# Mutating a minibinder against addiction module toxin RelE

The target is addiction module toxin RelE from Alphaproteobacteria.

Target sequence: MKSASLITVVETAPYLADAVQLMDEAERIEVVNTIAADPQAGDVIPGTGGLRKVRIPLKGRGKRGGARLITFFHDADMPVFLIAVYAKNVQGDLDTRQRKAATALTTAIRAQFGR

Starting binder sequence: MDIEKAKKLIERLEELLDSPDFDPDEALKVMKELLEEMKKAGYYRAAENMLKKFEAAVEYYRRTGDKEKVRGSFKSVRFLYAFIKYEQEEKKKQ

Computed backbone of the complex, before any changes:
């Protein structure tokens, strides 16, 4: 009943390159399902033009570990894009270079859609 | 993805949707072909999800005559087309 209303989630190529190192297929499917059900999950990252940081569990990590997922959500008329994922214990937040790269991608996406 | 082939398929879908005699069987055929181009670009999971949603939207149209869900589903596919086209054009600059 509710499945026909869920937003499409796009696993971008850069996201997948990192995701296959961190998660098995079942975990990646669960991420997609979670975001499709709640595309505005997580916190807006200031200064990025609409990127969000979402905490997601990793198998075997418990409540202390997990990964950070970076998504782009603009509105319900477009897909939600999965941009990046990294383990929390590797870094706690996006560094300046990662922020600039993420902003450049979102700016390019907006230019293609938002004329 | 073959950008020009996908563009022509998008234009064909626009023509079908703008027609007062919308043909859902032809629309499904064209959409399946368009989404195969998305799969070639590596977007398997998204393309399969979009096909299922488009099929559901077409089924709703057959029951009701209302093609707004078909239009919404097609719009989402156009955004994916634009993203893939941008990716491919950026790679050519490098």
């Amino acid at each position: 009943m509710k499945s026909a209303s869920l937003i499409t989630v796009v696993e971008t190529a850069p996201y997948l390159a990192d995701a296959v190192q961190l998660m098995d297929e079942a975990e990646r499917i669960e991420v997609v399902n979670t975001i499709a059900a709640d595309p505005q999950a997580g916190d807006v990252i200031p200064g990025t033009g609409g990127l969000r940081k979402v905490r997601i569990p990793l198998k075997g990590r418990g409540k202390r570990g997990g990964a950070r997922l970076i998504t782009f959500f603009h509105d319900a008329d477009m897909p939600v894009f999965l941009i990046a994922v990294y383990a929390k214990n590797v870094q706690g937040d996006l560094d300046t270079r990662q922020r600039k790269a993420a902003t450049a991608l979102t700016t390019a996406i907006r230019a293609q859609f938002g004329r | 993805m073959d950008i020009e082939k996908a563009k022509k398929l998008i234009e064909r879908l626009e023509e079908l949707l703008d027609s007062p005699d919308f043909d859902p069987d032809e629309a499904l055929k064209v959409m399946k072909e368009l989404l195969e181009e998305m799969k070639k670009a590596g977007y398997y999971r998204a393309a399969e999800n979009m096909l299922k949603k488009f099929e559901a939207a077409v089924e709703y149209y057959r029951r009701t005559g209302d093609k707004e869900k078909v239009r919404g589903s097609f719009k989402s596919v156009r955004f994916l087309y634009a993203f893939i086209k941008y990716e491919q054009e950026e790679k050519k600059k490098q």

All structures and binding outcomes here are computed predictions, and none has been checked by experiment.

(1) The first mutation is N49H, in helix 3 of the binder, where Asn49 lies against the target's Thr8 and hydrogen-bonds to it. Predicted binding is stronger than for the starting sequence, so this mutant becomes the working design. His49 keeps both interactions with Thr8, and it also rests against target Lys2 and hydrogen-bonds to the backbone of target Ser3. The ring probably helps by bridging the target's strand and its N-terminal segment. Elsewhere, binder Arg45 loses contact with target Val32.

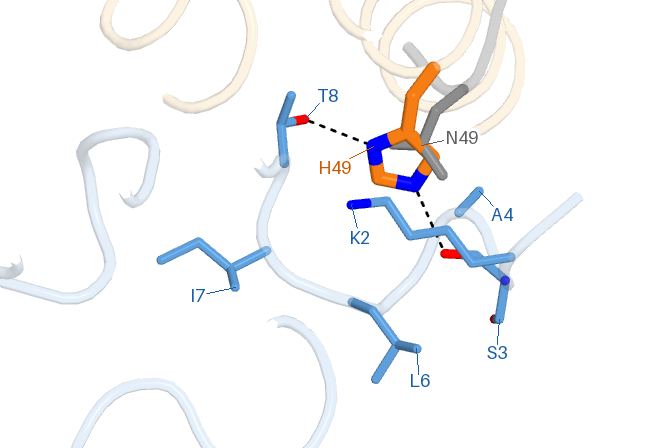
N49H near target Lys2, Ser3 and Thr8, with the old side chain in gray, the new one in orange and target residues in blue. Dashes in these pictures mark polar contacts in a single prediction; the text goes by what most predictions agree on, which may be fewer bonds.

(2) K53R changes the next turn of helix 3, where Lys53 touches target Ala4 and hydrogen-bonds to the target backbone at Ala4 and Leu6. Predicted binding is about the same, and the working design keeps lysine. Arginine reproduces these contacts, which suggests that its larger charged group has little to add here.

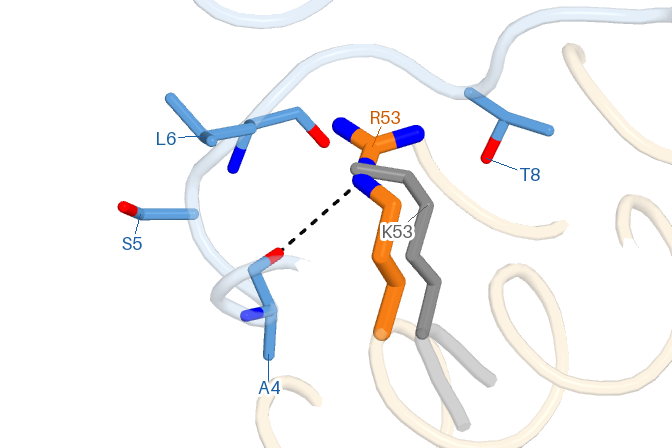
K53R beside target Ala4, Ser5, Leu6 and Thr8.

(3) F79Y and F83Y each add a hydroxyl to a ring on binder helix 4. Phe79 covers a mostly hydrophobic target patch of Met78, Pro79, Phe81, Leu105, Ala108, Ile109 and Gln112, while Phe83 meets target Thr12, Phe81, Ala101, Ala104 and Leu105. The pair gives stronger predicted binding, and both mutations enter the working design. Tyr79 now contacts target Met78, Pro79, Ile109, Gln112 and Phe113, and Tyr83 retains target Thr12, Phe81 and Leu105. Binder Tyr86 also gains contact with target Ala108. Neither hydroxyl forms a hydrogen bond to the target, so the helix may simply sit better. The gain cannot be assigned to either mutation alone.

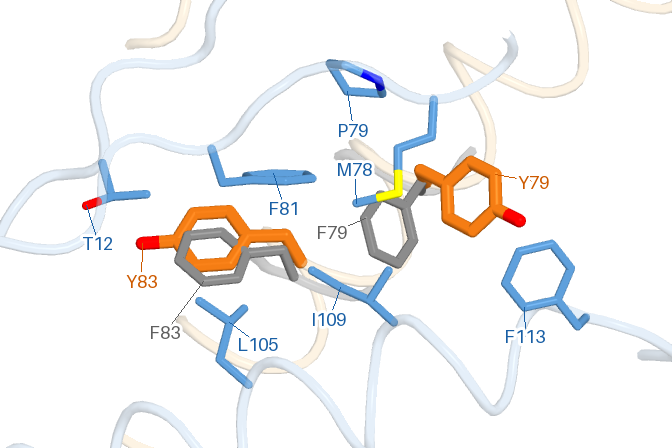
F79Y and F83Y among target Thr12, Met78, Pro79, Phe81, Leu105, Ile109 and Phe113.

(4) L80N puts a polar amide on helix 4 in place of a leucine that rests on target Val10. Predicted binding is much weaker, and Leu80 stays. Asn80 still reaches Val10, so the likely problem is chemistry: an amide pressed against a hydrophobic side chain gives up water without getting hydrogen bonds in return. New contacts elsewhere, including a salt bridge from binder Lys75 to target Asp77, do not make up the loss.

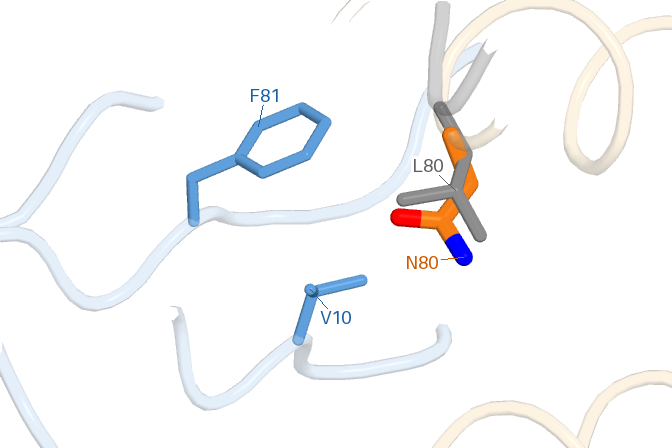
L80N next to target Val10 and Phe81.

(5) Farther along helix 4, Y86W enlarges a ring that lies over Ala104 and Ala108 of a target helix. There is little change in predicted binding, so Tyr86 is retained. The tryptophan covers target Leu105 and Ala108 instead. Binder Arg78 gains contact with target Phe113, while binder Tyr79 leaves target Gln112. This looks like an exchange of contacts of similar value.

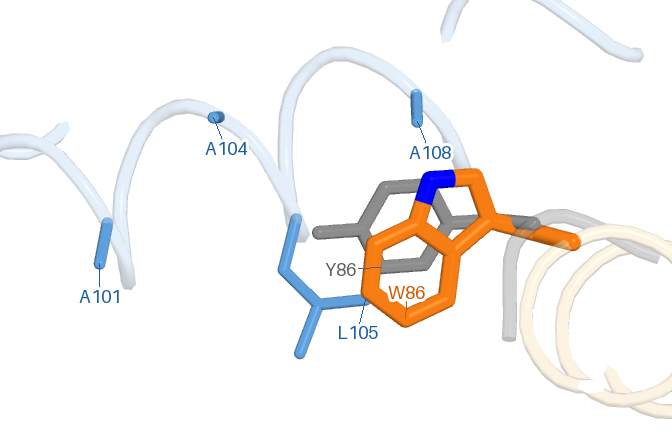
Y86W alongside target Ala101, Ala104, Leu105 and Ala108.

(6) This mutant combines K52E in helix 3 with S76M in helix 4. Lys52 hydrogen-bonds to the backbone of target Lys2, and Ser76 shares a backbone-to-backbone hydrogen bond with target Asp77. Predicted binding holds roughly level, and neither mutation is kept. Both hydrogen bonds disappear: Glu52 only grazes target Ser3 and Ala4, while Met76 lies along target Asp77, Met78 and Pro79. The added packing may offset the lost bonds, although each mutation could also be neutral by itself.

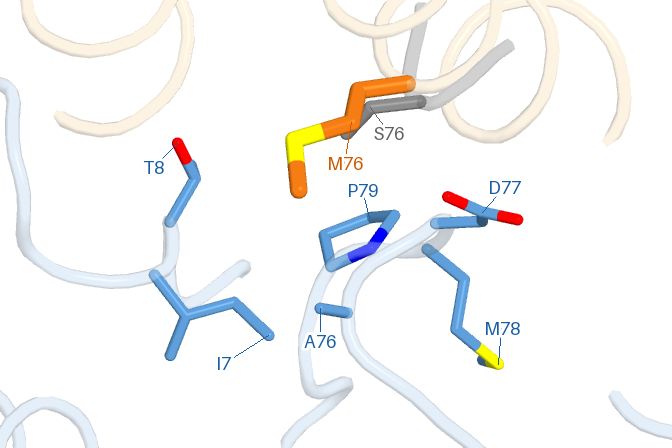
S76M with target Thr8, Asp77, Met78 and Pro79.

(7) H49N restores the original asparagine in helix 3. In the working design, His49 touches target Lys2, Leu6 and Thr8 and hydrogen-bonds to Thr8 and the Ser3 backbone. The reversion weakens predicted binding, so histidine stays. Asn49 holds only Thr8, and binder Lys53 loses its bond to the backbone of target Ala4. As with the first mutant, reaching the target's N-terminal segment appears to matter.

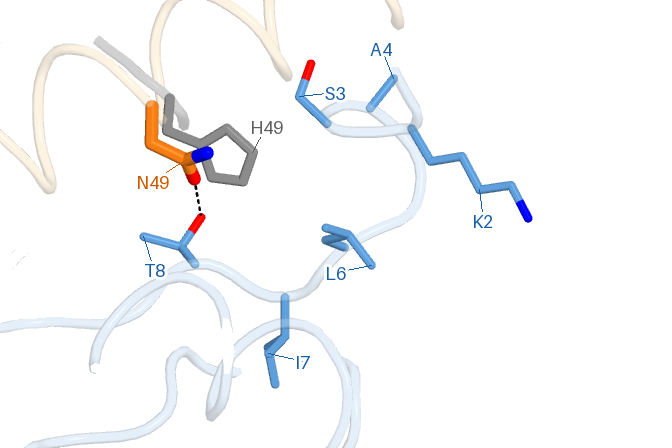
H49N near target Lys2, Ser3, Leu6 and Thr8.

(8) S76D introduces a negative charge on helix 4, where the serine's backbone bonds to that of target Asp77. Predicted binding is weaker, and the mutation is dropped. Asp76 hydrogen-bonds to target Thr8 instead, and binder His49 trades its own bond with Thr8 for one to the backbone of target Leu6. Binder Met50 also leaves target Pro79, and binder Lys53 loses its bond to target Ala4. The aspartate probably competes for Thr8 and unsettles its neighbors, and it may also be repelled by target Asp77.

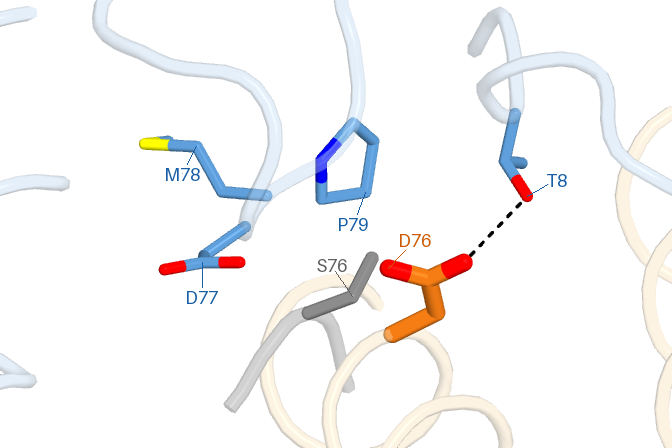
S76D beside target Thr8, Asp77, Met78 and Pro79.

(9) Y79M swaps a ring for a flexible chain on helix 4, where Tyr79 contacts target Met78, Pro79, Ile109, Gln112 and Phe113. The mutant is predicted to bind about as well as the working design, which stays as it is. Met79 covers much the same patch, adding target Phe81 and losing Gln112. Binder Lys75 gains a salt bridge to target Asp75 and contact with target Met78. An aromatic ring seems unnecessary at this position.

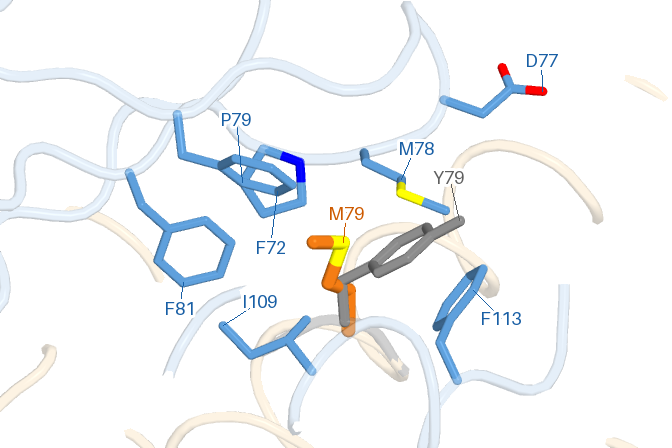
Y79M among target Met78, Pro79, Phe81, Ile109 and Phe113.

(10) K53M removes the helix 3 amino group that hydrogen-bonds to the target backbone at Ala4 and Leu6. Predicted binding is essentially unchanged, and Lys53 remains. Met53 leans on target Leu6, while binder Lys75 and Tyr79 gain a salt bridge and a hydrogen bond, respectively, with target Asp75. The lysine's bonds therefore look replaceable, either because they contribute little or because the new contacts compensate.

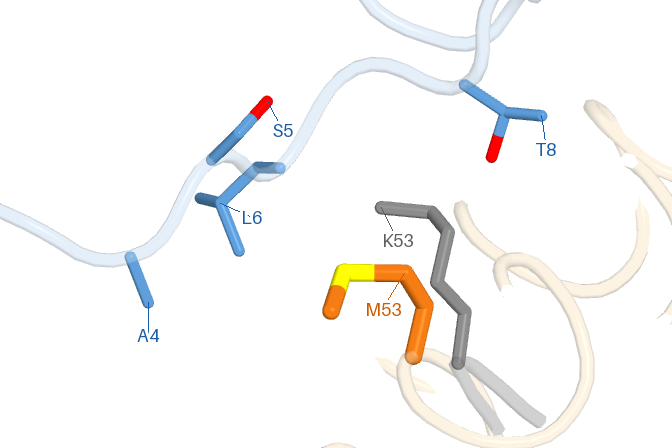
K53M next to target Ala4, Ser5, Leu6 and Thr8.

(11) Y79G removes the whole helix 4 side chain that lies on target Met78, Pro79, Ile109, Gln112 and Phe113. Predicted binding comes out stronger, and Gly79 joins the working design. Glycine itself makes only faint contact with the patch. However, binder Lys75 now forms a salt bridge with target Asp75 and lies against target Met78, and binder Arg78 reaches target Phe113. Removing bulk may let the helix settle more comfortably. The contacts explain this only in part, since the same Lys75 gains accompany Y79M without a benefit.

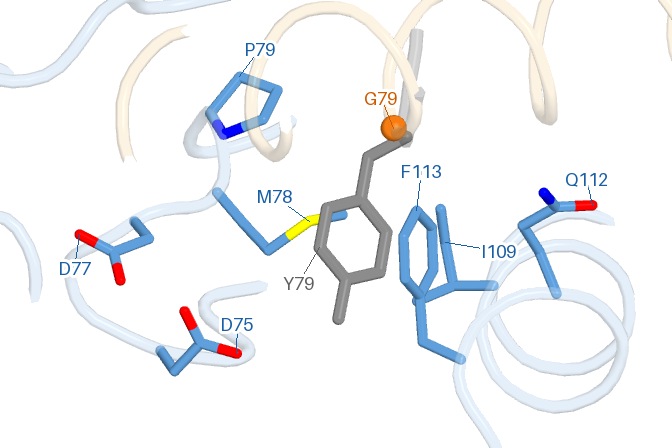
Y79G with target Asp75, Met78, Pro79, Ile109, Gln112 and Phe113.

(12) A46G takes a methyl group off helix 3, where Ala46 lightly brushes target Thr8, Val9 and Val10. The result is weaker predicted binding, so alanine is kept. Gly46 remains in marginal contact with Thr8 and Val9 but no longer reaches Val10. The methyl may fill a small gap against the strand, and alanine also supports a helix better than glycine does.

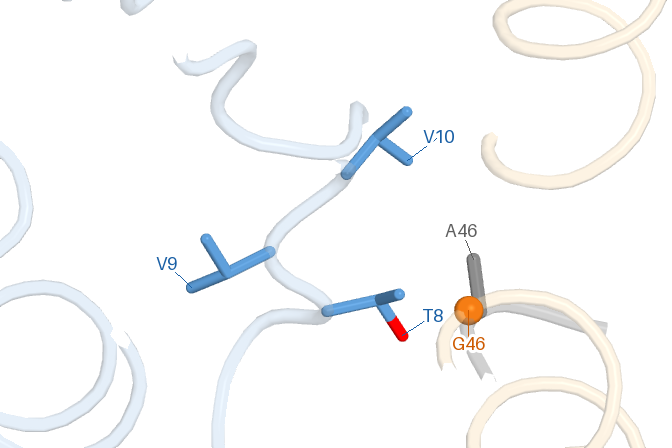
A46G facing target Thr8, Val9 and Val10.

(13) A46I and Y83L are made together. Ala46 on helix 3 skims the target from Thr8 to Val10, and Tyr83 on helix 4 sits against target Thr12, Phe81 and Leu105. Predicted binding is far weaker, and both are discarded. Ile46 presses on target Thr8 and Val10, and Leu83 keeps the tyrosine's partners. Meanwhile, binder Tyr43 loses target Val10, and binder His49 loses target Lys2 and Ser3. The branched isoleucine may push helix 3 away, or leucine may fill the ring's site poorly. This mutant cannot separate the two effects.

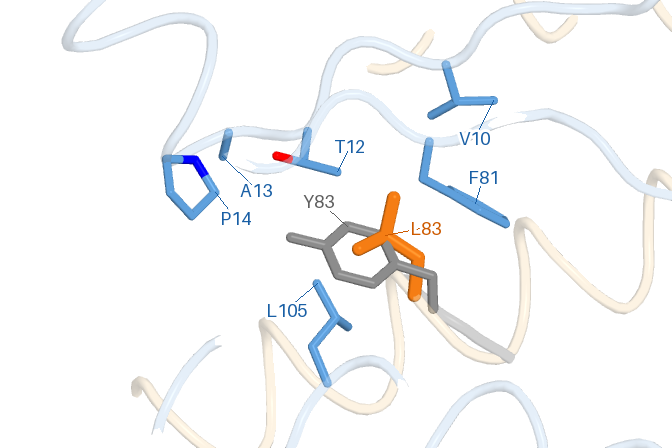
Y83L among target Val10, Thr12, Phe81 and Leu105.

(14) M50S shortens a helix 3 side chain that spans target Thr8 and Pro79. Binding is predicted to be weaker, and the working design keeps Met50. Serine hardly reaches Thr8 and misses Pro79 altogether. Nearby, binder His49 shifts its packing from target Lys2 to Ser3, and binder Lys53 loses its bond to target Ala4. The long, nonpolar methionine probably fills space that a small polar residue leaves open.

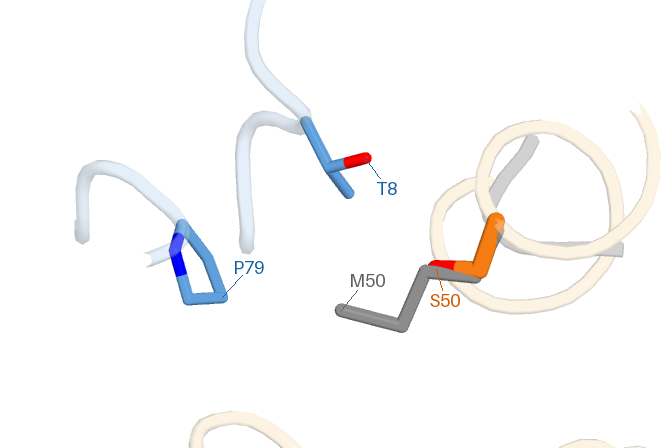
M50S near target Thr8 and Pro79.

(15) K53W places an indole ring on helix 3, where lysine touches target Ala4 and bonds to the backbone of Ala4 and Leu6. Predicted binding weakens sharply, so the mutation is not kept. Trp53 contacts target Leu6 and Asp77 without those bonds, and binder His49 loses its hold on target Lys2 and Ser3. Methionine gives up the same backbone bonds at no clear cost in mutant 10, so the likelier cause is a rigid, bulky ring displacing the target's N-terminal segment.

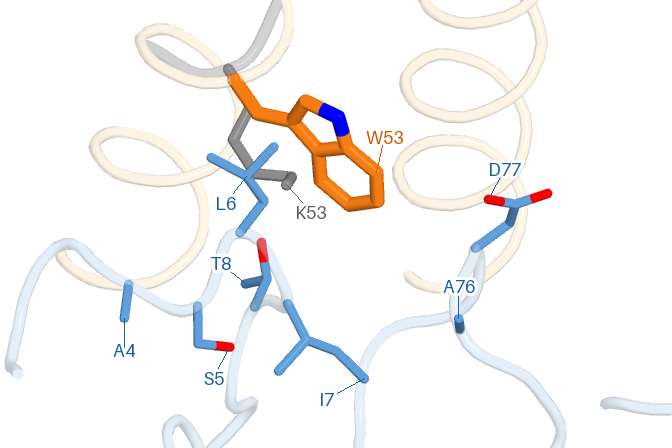
K53W beside target Ala4, Leu6 and Asp77.

(16) H49D puts a short acidic side chain on helix 3 in place of the histidine that links target Lys2, Ser3 and Thr8. This gives weaker predicted binding, and His49 stays. Like asparagine, Asp49 touches and hydrogen-bonds only to Thr8. Binder Lys53 also leaves target Ala4 and gains a bond to Thr8. Because the neutral and acidic replacements both fall short, lost reach is a simpler explanation than charge.

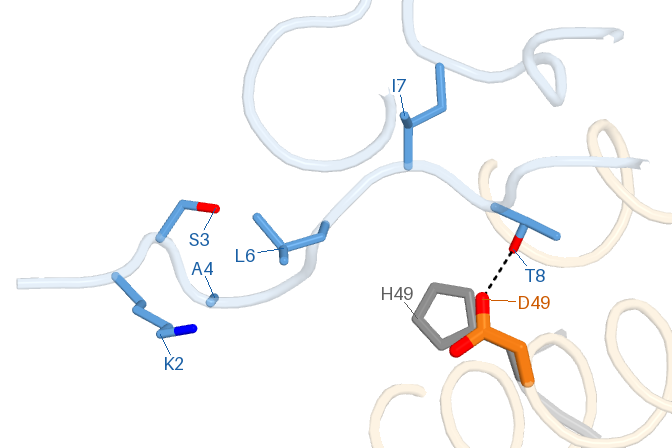
H49D with target Lys2, Ser3, Ala4 and Thr8.

(17) G72Q adds a side chain on helix 4, where glycine makes only glancing contact with target Asp77. Predicted binding stays about the same, and Gly72 is retained. Gln72 lies against Asp77 without forming a hydrogen bond, and that extra contact apparently adds little.

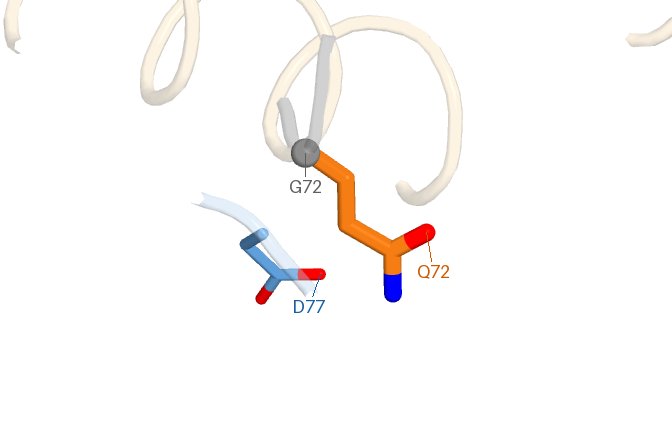
G72Q next to target Asp77.

The best design overall is mutant 11. Relative to the start it carries N49H, F83Y and F79G, the last reached by way of tyrosine. Its predicted binding is much stronger than that of the starting design, and its interface is modeled with confidence.

Final binder sequence: MDIEKAKKLIERLEELLDSPDFDPDEALKVMKELLEEMKKAGYYRAAEHMLKKFEAAVEYYRRTGDKEKVRGSFKSVRGLYAYIKYEQEEKKKQ

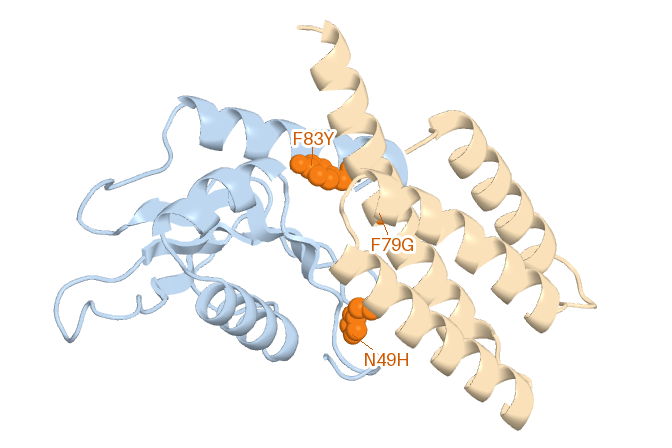
The final complex, with the target in pale blue, the binder in pale orange and the side chains that differ from the start as orange spheres.

On binder helix 3, the predictions favor side chains that connect target Thr8 to its surroundings. Histidine at 49 reaches the target's N-terminal segment where asparagine and aspartate do not, and methionine at 50 extends to target Pro79 where serine does not. Alanine suits position 46 better than glycine, while isoleucine there is suspect but appears only in a double mutant. Position 53 accepts long, flexible lysine, arginine or methionine, but tryptophan is best avoided.

On binder helix 4, the predictions favor hydrophobic leucine at 80 against target Val10, strongly preferring it to asparagine. An aromatic ring is the best-supported choice at 83, facing target Thr12, Phe81 and Leu105. Glycine is preferred at 79, even though larger residues there touch more of the target, and aspartate should be avoided at 76. Extra bulk at 72 or 86 brings no predicted gain. The modeled interface also includes salt bridges from binder Arg45 to target Glu11 and from binder Lys75 to target Asp75, though no mutation tests them directly.